A histidine on a loop of the target, a bacterial DUF1810 family protein, meets three aromatic side chains of an 83-residue helical minibinder. Structures and binding outcomes here are all computed, and none comes from measurement.

The target's sequence is MNTVERFVKAQGESYGQALTEIKNGRKRSHWMWYVFPQLKGLGRSETARYYGIENRQEAKAYMAHPVLGSRLLEISGELLKLESSDANAVFGRPDDLKLKSSMTLFYLVDGNPTFKAVLDKYFGGEIDDVTADQLDK

The binder starts as SIEEIIVEIDEILDKQAPEYMELMRQAKERERAAGLEGASEGMEPEEILARYGFTPENNPYLAEFIALYRLKEELNELVKRLE

Backbone model:
């Protein structure tokens, strides 16, 4: 079983770059899987599975982690500051859909209003039904 | 469909991503070792890699990765124009 430490390691050199890219309104490098993690089983690749959040307990551990939780809130908050509300313009397909899945997961688990606000801004308040359906199975 | 092709390319890029992430980690390490920490913030990823010695000309893996990524971007733009 993987631990949330895999996210800390992956973000070590890349989180600063990811934050800068989001502040500039466009993702340009490859960090989606571990900066906006989604529930395991939604991605098909080995990389997507490795960085998949196992269950509700791991999502809670992610948000309780002093580095990971604060980073997710920080970078999600930057999405709220952008003039654009077009997830495709910021992330491109299919990463725009991964954002929806990630924000749904952490909203359902943590409840922080930042995650709901991202869903409202970029997805008309819709949640990712697949994530909601799979989360407690 | 074009959207299905985009997803397939993304899956290929995902499988190749660990080596790409390692090249970027090495580039950032070289930047720090040169006393230039932070100098590459805001730069295009390909430019960062090239600045620290990783180019398509000297790395066939990187050449393939960059080509696939650019193709995905072009297909995304094409889908937008067809809407």
């Amino acid at each position: 079983m993987n631990t949330v430490e895999r996210f800390v390691k992956a973000q070590g050199e890349s989180y600063g770059q990811a934050l800068t890219e989001i502040k500039n309104g466009r993702k340009r490098s490859h960090w989606m899987w571990y900066v906006f993690p989604q529930l395991k089983g939604l991605g098909r690749s080995e990389t997507a599975r490795y960085y998949g959040i196992e269950n509700r307990q791991e999502a809670k551990a992610y948000m309780a982690h002093p580095v990971l939780g604060s980073r997710l809130l920080e970078i999600s908050g930057e999405l709220l500051k952008l003039e654009s509300s077009d997830a495709n313009a910021v992330f491109g397909r299919p990463d725009d859909l991964k954002l929806k899945s990630s924000m749904t997961l952490f909203y359902l688990v943590d409840g922080n209003p930042t995650f709901k606000a991202v869903l409202d801004k970029y997805f008309g308040g819709e949640i990712d039904d697949v994530t909601a359906d799979q989360l407690d199975k | 469909s074009i959207e299905e092709i985009i997803v397939e390319i993304d899956e290929i890029l995902d499988k190749q991503a660990p080596e790409y992430m390692e090249l970027m980690r090495q580039a950032k390490e070289r930047e720090r070792a040169a006393g230039l920490e932070g100098a590459s913030e805001g730069m295009e990823p390909e430019e960062i890699l090239a600045r620290y010695g990783f180019t398509p000309e000297n790395n066939p893996y990187l050449a393939e990765f960059i080509a696939l990524y650019r193709l995905k971007e072009e297909l995304n733009e094409l889908v937008k124009r067809l809407e």

That histidine is the target's His30, met by the binder's Tyr20, Phe65 and Tyr69. Each candidate mutates the template, meaning the best binder so far, and is compared with it.

Does mutating aspartate 10 to leucine improve affinity for the target? No, predicted affinity drops sharply. In the binder's first helix, Asp10 rests against the target's Pro94 and forms a salt bridge with its Lys98. With leucine, no reliable complex emerges. The charge pair probably outweighs any repulsion from the target's nearby Asp95.

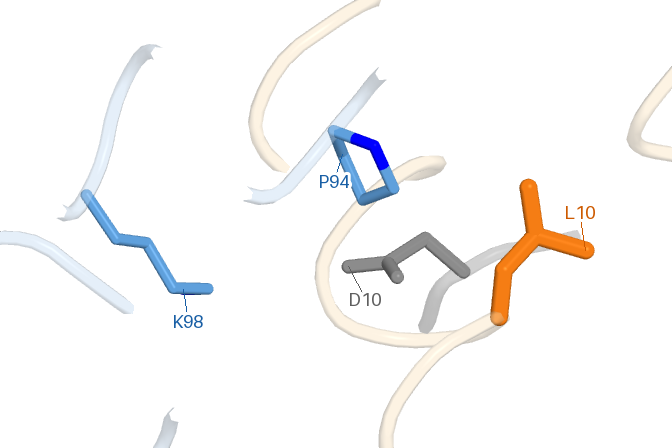
Aspartate 10 to leucine beside Pro94 and Lys98, with the old side chain gray, the new orange and target residues blue. Throughout, dashed lines are the polar contacts of just the one model drawn; the text counts only contacts that most of the models share.

Is proline 45 to valine likely to hurt the interaction? No, it is predicted to help. At the start of the binder's second helix, proline lies against the target's Arg28 and Ser29. Valine keeps Ser29 and trades Arg28 for Gln17, while the binder's Leu13 and Asp14 gain contact with the target's His30. The branched side chain may seat the binder better. This candidate becomes the template.

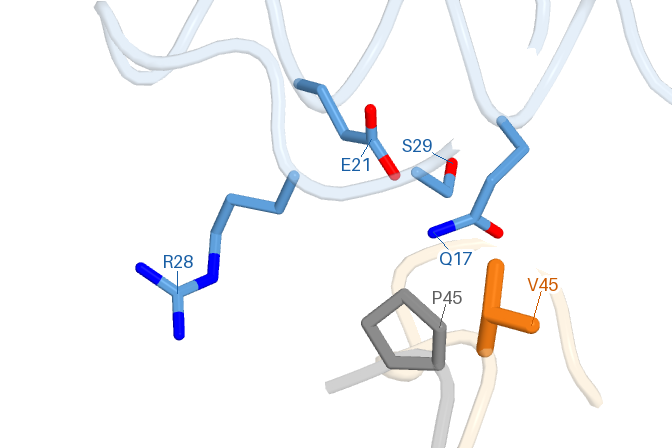
Proline 45 to valine, with the target's Gln17, Glu21, Arg28 and Ser29.

Following lysine 72 to tyrosine and lysine 80 to arginine, how does the binder compare with the template? It is predicted to bind comparably. In the third helix, Tyr72 replaces glancing contacts by leaning on the target's Arg93 and hydrogen-bonding to its backbone. Arg80 exchanges a salt bridge to the target's Asp86 for contact with Ala89. With no net gain, the template stays.

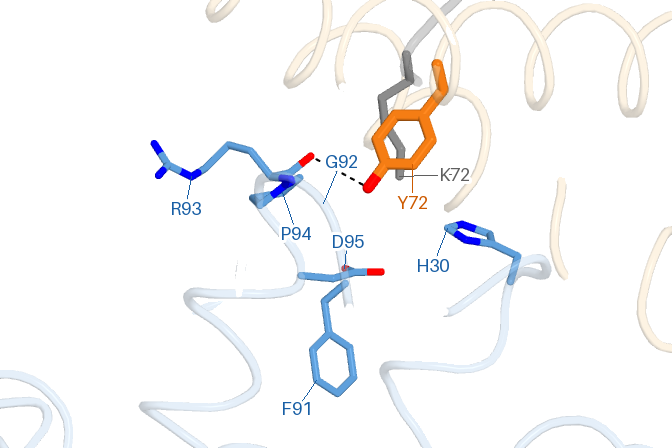
Lysine 72 to tyrosine, with the target's His30 and Phe91 through Asp95.

Do isoleucine 48 to glutamine and glutamate 73 to serine improve affinity? No, modelled affinity is steady. The binder's Gln48, in the second helix, turns a faint contact with the target's Gln17 into a hydrogen bond. Ser73, in the third, gives up a salt bridge to the target's Arg26. The changes may cancel, or both may matter little.

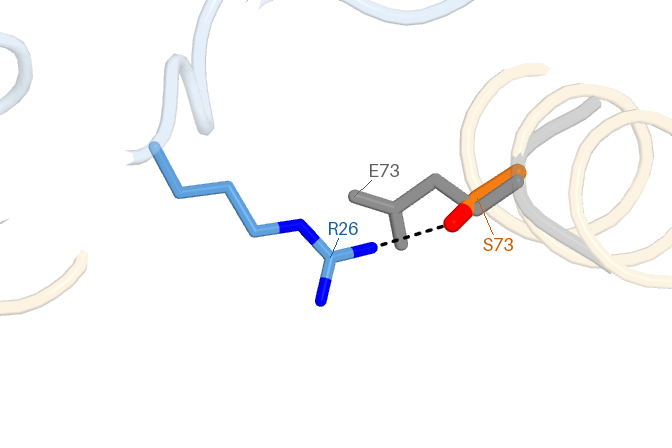
Glutamate 73 to serine, with the target's Arg26.

Would aspartate 10 to proline with aspartate 14 to glycine hurt the interaction? Yes, the predicted damage is severe, with no dependable binding arrangement. The binder loses its salt bridge to the target's Lys98, and the side chain of Asp14, which hydrogen-bonds to the target's His30, Trp33 and Ser45. Proline and glycine also tend to destabilize helices, so several causes are possible.

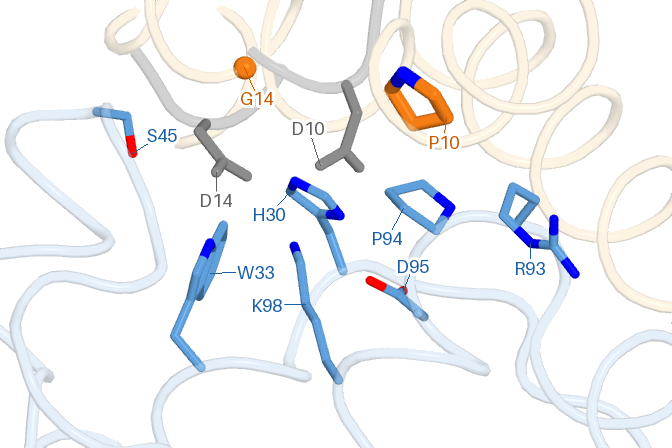
Aspartate 10 to proline and aspartate 14 to glycine, overlaid on the template's pose, with target residues including His30, Trp33, Ser45 and Lys98.

After lysine 80 to arginine alone, how does binding compare? It is computed to be better. Arginine leaves the target's Asp86 to lie against Asn88 and Ala89, hydrogen-bonding to Asn88's side chain and backbone. Its broad guanidinium group seems suited to this polar patch, and Tyr72 may have masked the benefit earlier. The binder's Glu73 also pairs with the target's Arg28. Arg80 joins the template.

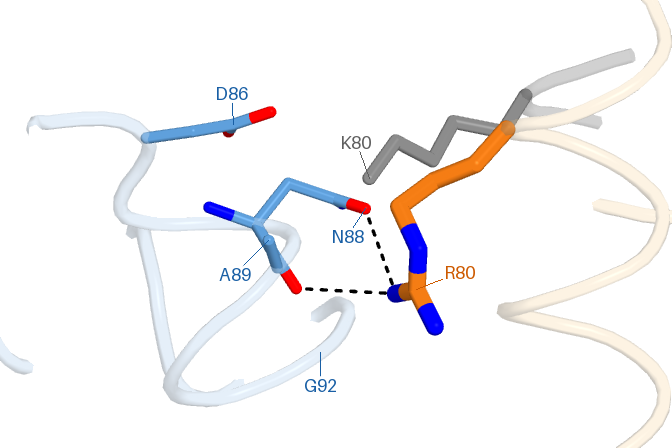
Lysine 80 to arginine, with the target's Asp86, Asn88, Ala89 and Gly92.

Can methionine 24 to glutamine raise affinity? No, predicted affinity holds level. This first-helix methionine only grazes the target's Glu13, and glutamine makes no lasting contact, so little seems at stake in this template.

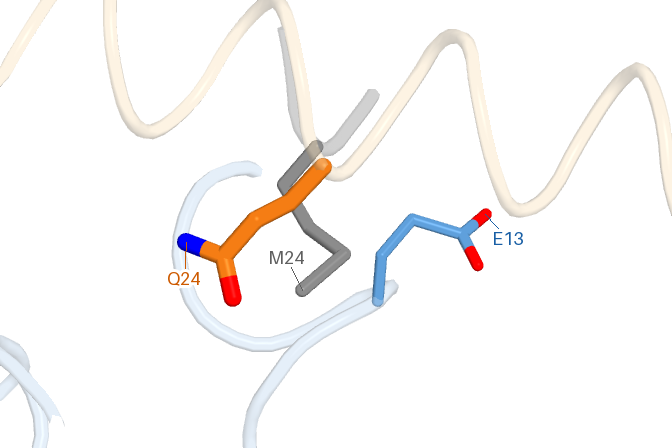
Methionine 24 to glutamine, with the target's Glu13.

Are valine 7 to isoleucine and glutamate 83 to glutamine likely to hurt? No, they should help, by prediction. One carbon larger, the binder's Ile7 reaches from the first helix to the target's Pro94, which valine misses. Residue 83, at the binder's end, has no stable contact either way. The new nonpolar contact is a plausible cause, though neither mutation is tested alone. Both are carried forward.

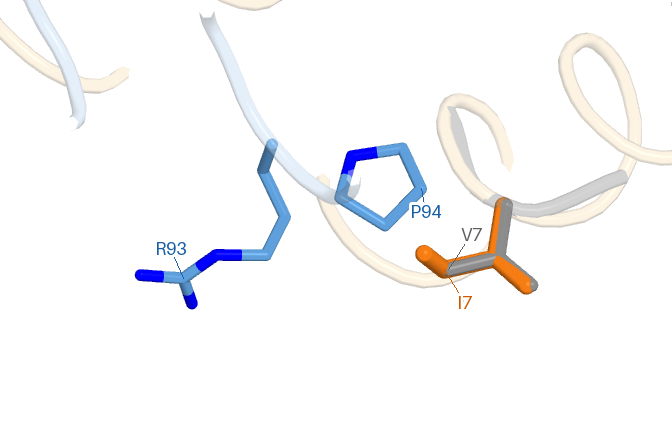
Valine 7 to isoleucine, with the target's Arg93 and Pro94.

With glutamate 44 to alanine and glutamate 77 to threonine, how does the binder fare? Its expected binding is similar. Ala44, in a binder loop, removes a negative charge near the target's Glu21 but makes no contact. Thr77, in the third helix, merely brushes the target's Arg26. Neither is kept.

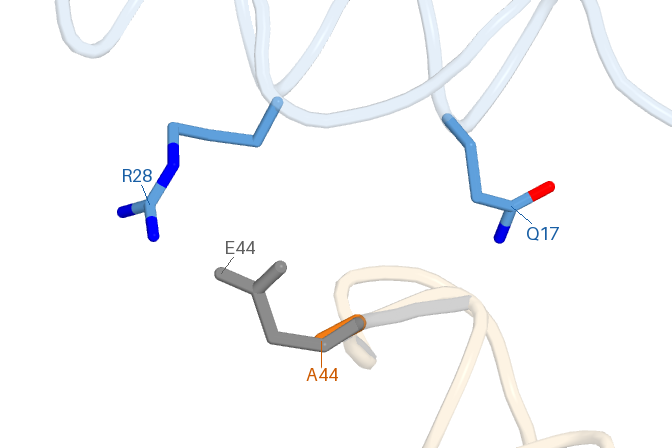
Glutamate 44 to alanine, with the target's Gln17 and Arg28.

Does isoleucine 6 to threonine improve affinity? No, predicted affinity falls. Early in the first helix, isoleucine lies against the target's Arg93, which the smaller, polar threonine hardly reaches. The binder's Ile7 also loses the target's Pro94. A new salt bridge from the binder's Glu3 to Arg93 apparently cannot compensate.

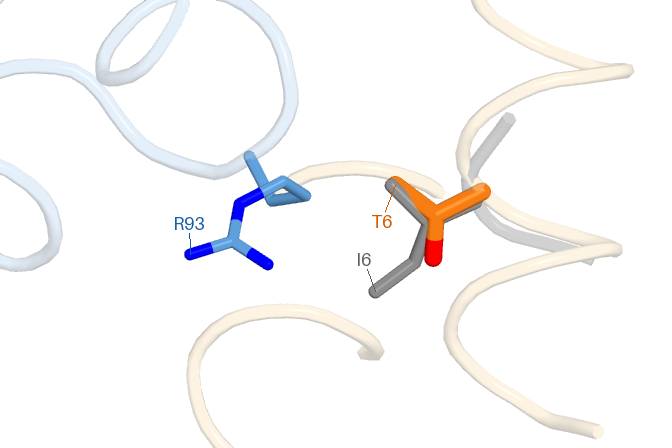
Isoleucine 6 to threonine, with the target's Arg93.

Would isoleucine 6 to methionine weaken the interaction? No, it is predicted to stay about the same, and Ile6 remains. As with threonine, the binder's Glu3 gains a salt bridge and Ile7 loses its contact, but methionine still presses against the target's Arg93. This suggests that position 6 needs enough nonpolar bulk to cover the arginine's hydrocarbon stem.

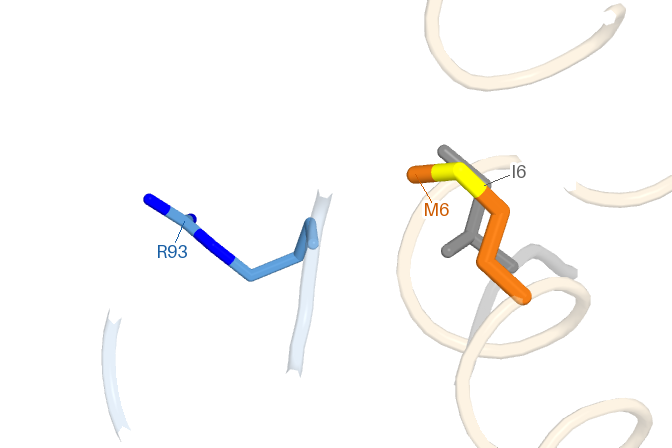
Isoleucine 6 to methionine, with the target's Arg93.

Following isoleucine 7 to valine and aspartate 10 to glutamate, how does binding compare? It is modelled as worse. The binder's Glu10 preserves aspartate's contacts, including the salt bridge to the target's Lys98, while Val7 falls short of the target's Pro94. Lost packing is a likely cause, although the longer acid may contribute.

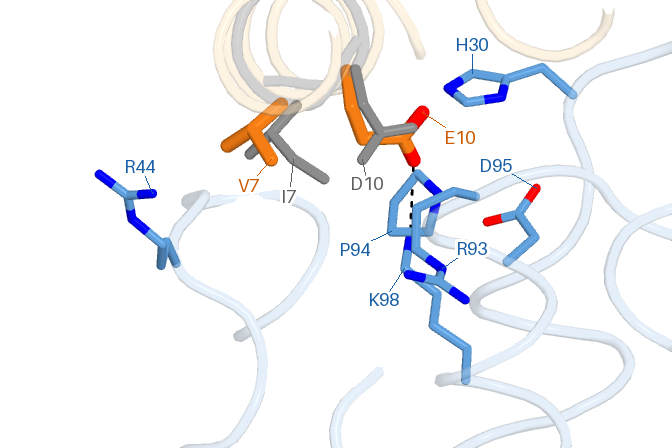
Isoleucine 7 to valine and aspartate 10 to glutamate, with target residues including Pro94, Asp95 and Lys98.

Does aspartate 14 to glutamate strengthen binding? No, computed affinity drops. Glutamate keeps the hydrogen bonds to the target's Trp33, Ser45 and Thr47 and reaches Lys98. However, the binder's Asp10 loses its own bridge to that lysine, and its Leu13 leaves the target's His30. The extra length seems to disturb the neighbours.

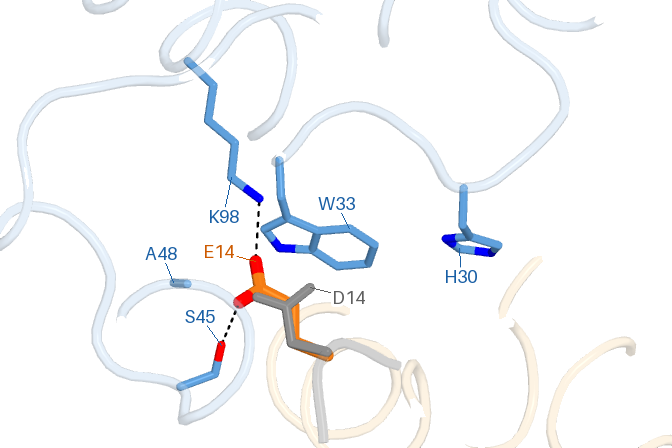
Aspartate 14 to glutamate, with the target's His30, Trp33, Ser45, Ala48 and Lys98.

Is arginine 80 to tyrosine likely to hurt? Yes, the prediction is far worse. Arginine hydrogen-bonds to the target's Asn88 and lies against Ala89, whereas tyrosine only skims Asp86 and Asn88. The stiff, neutral ring probably cannot match arginine's reach and hydrogen bonding. The binder's Ile7 and Ile48 lose their contacts too.

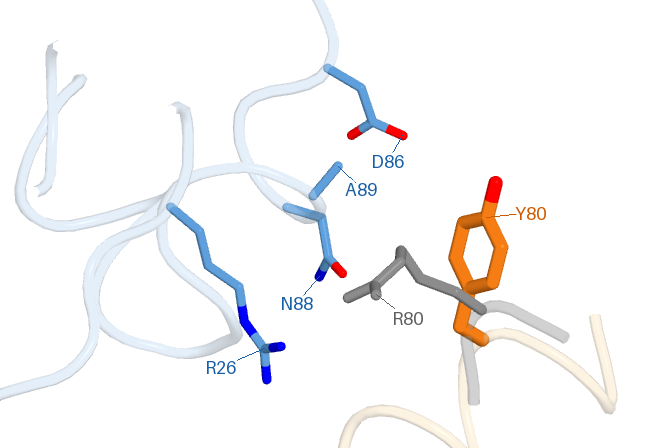
Arginine 80 to tyrosine, with the target's Arg26, Asp86, Asn88 and Ala89.

After isoleucine 7 to glycine and glutamate 73 to aspartate, where does the binder stand? It is predicted to bind worse than the template. Gly7 has no side chain to offer the target's Pro94 and may loosen the helix. Asp73 moves its salt bridge from the target's Arg28 to Arg26. Position 7 is again suspect, but the effects cannot be separated.

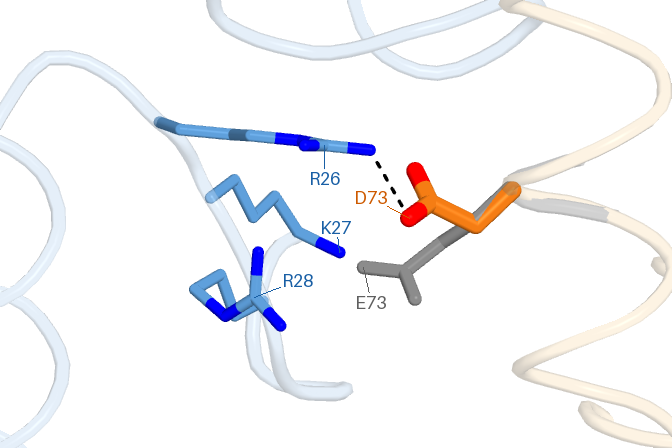
Glutamate 73 to aspartate, with the target's Arg26, Lys27 and Arg28.

Do isoleucine 48 to valine and tyrosine 61 to phenylalanine improve affinity? Yes, predicted affinity improves. The binder's Val48 rests on the target's Gln17 as isoleucine does, and residue 61, in the third helix, has no lasting target contact in either form. These contacts do not explain the gain. An indirect shift might, since the binder's Glu44 now touches the target's Glu21 and hydrogen-bonds to Asn24. Both mutations enter the template.

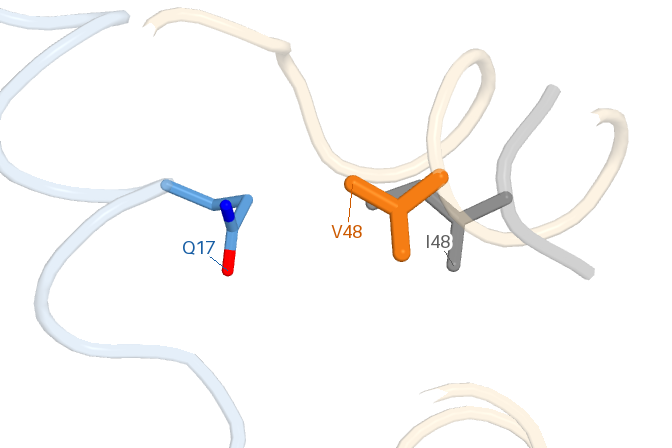
Isoleucine 48 to valine, with the target's Gln17.

Would methionine 21 to glutamine with methionine 24 to glutamine hurt the interaction? Yes, the model says it likely does. In the first helix, Met21 lies against the target's Ala10 and Tyr34, and Met24 now rests on its Glu13 and Gln17. Gln21 instead hydrogen-bonds to the target's Tyr51, Gln24 makes only faint contacts, and the binder's Lys28 loses its hydrogen bonds. Polar amides seem poor substitutes for this packing. Gln24 alone is harmless in the earlier template, but Met24 is less engaged there, so either mutation may contribute.

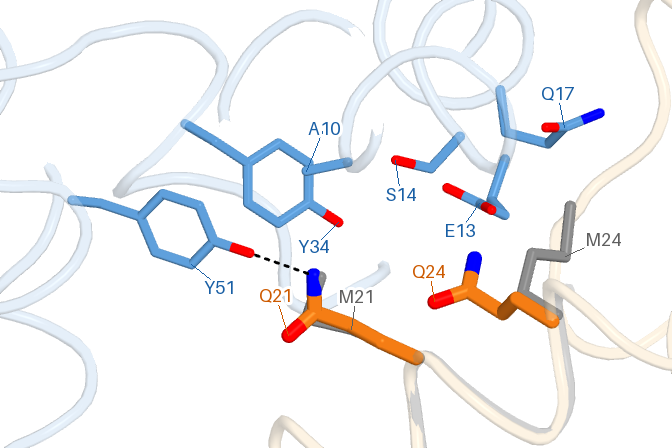
Methionines 21 and 24 to glutamine, with the target's Ala10, Glu13, Ser14, Gln17, Tyr34 and Tyr51.

The best design carries Ile7, Val45, Val48, Phe61, Arg80 and Gln83. It is predicted to bind far better than the starting binder, through a confidently modelled interface.

Its sequence is SIEEIIIEIDEILDKQAPEYMELMRQAKERERAAGLEGASEGMEVEEVLARYGFTPENNPFLAEFIALYRLKEELNELVRRLQ

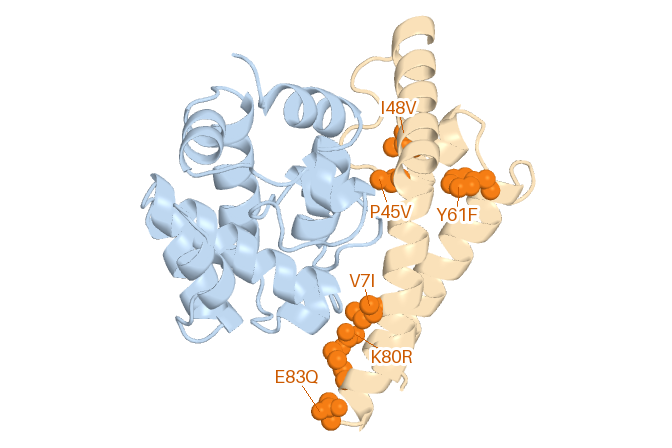
The final complex, with the target pale blue, the binder pale orange and the mutated side chains as orange spheres.

For this target, the predictions favor aspartates at binder positions 10 and 14, one paired with the target's Lys98 and the other hydrogen-bonded among its His30, Trp33 and Ser45. They favor sizeable nonpolar side chains at 6 and 7 against the target's Arg93 and Pro94, and arginine at 80 against its Asn88. Valines at 45 and 48 and methionines at 21 and 24 suit the surface around the target's Gln17 and Tyr34. The aromatics around His30 persist throughout, though no candidate tests them.

The predictions argue against removing or lengthening the two aspartates, shrinking residues 6 or 7, putting tyrosine at 80, or making both methionines polar. An added salt bridge or hydrogen bond is not expected to help when it comes at the cost of these contacts.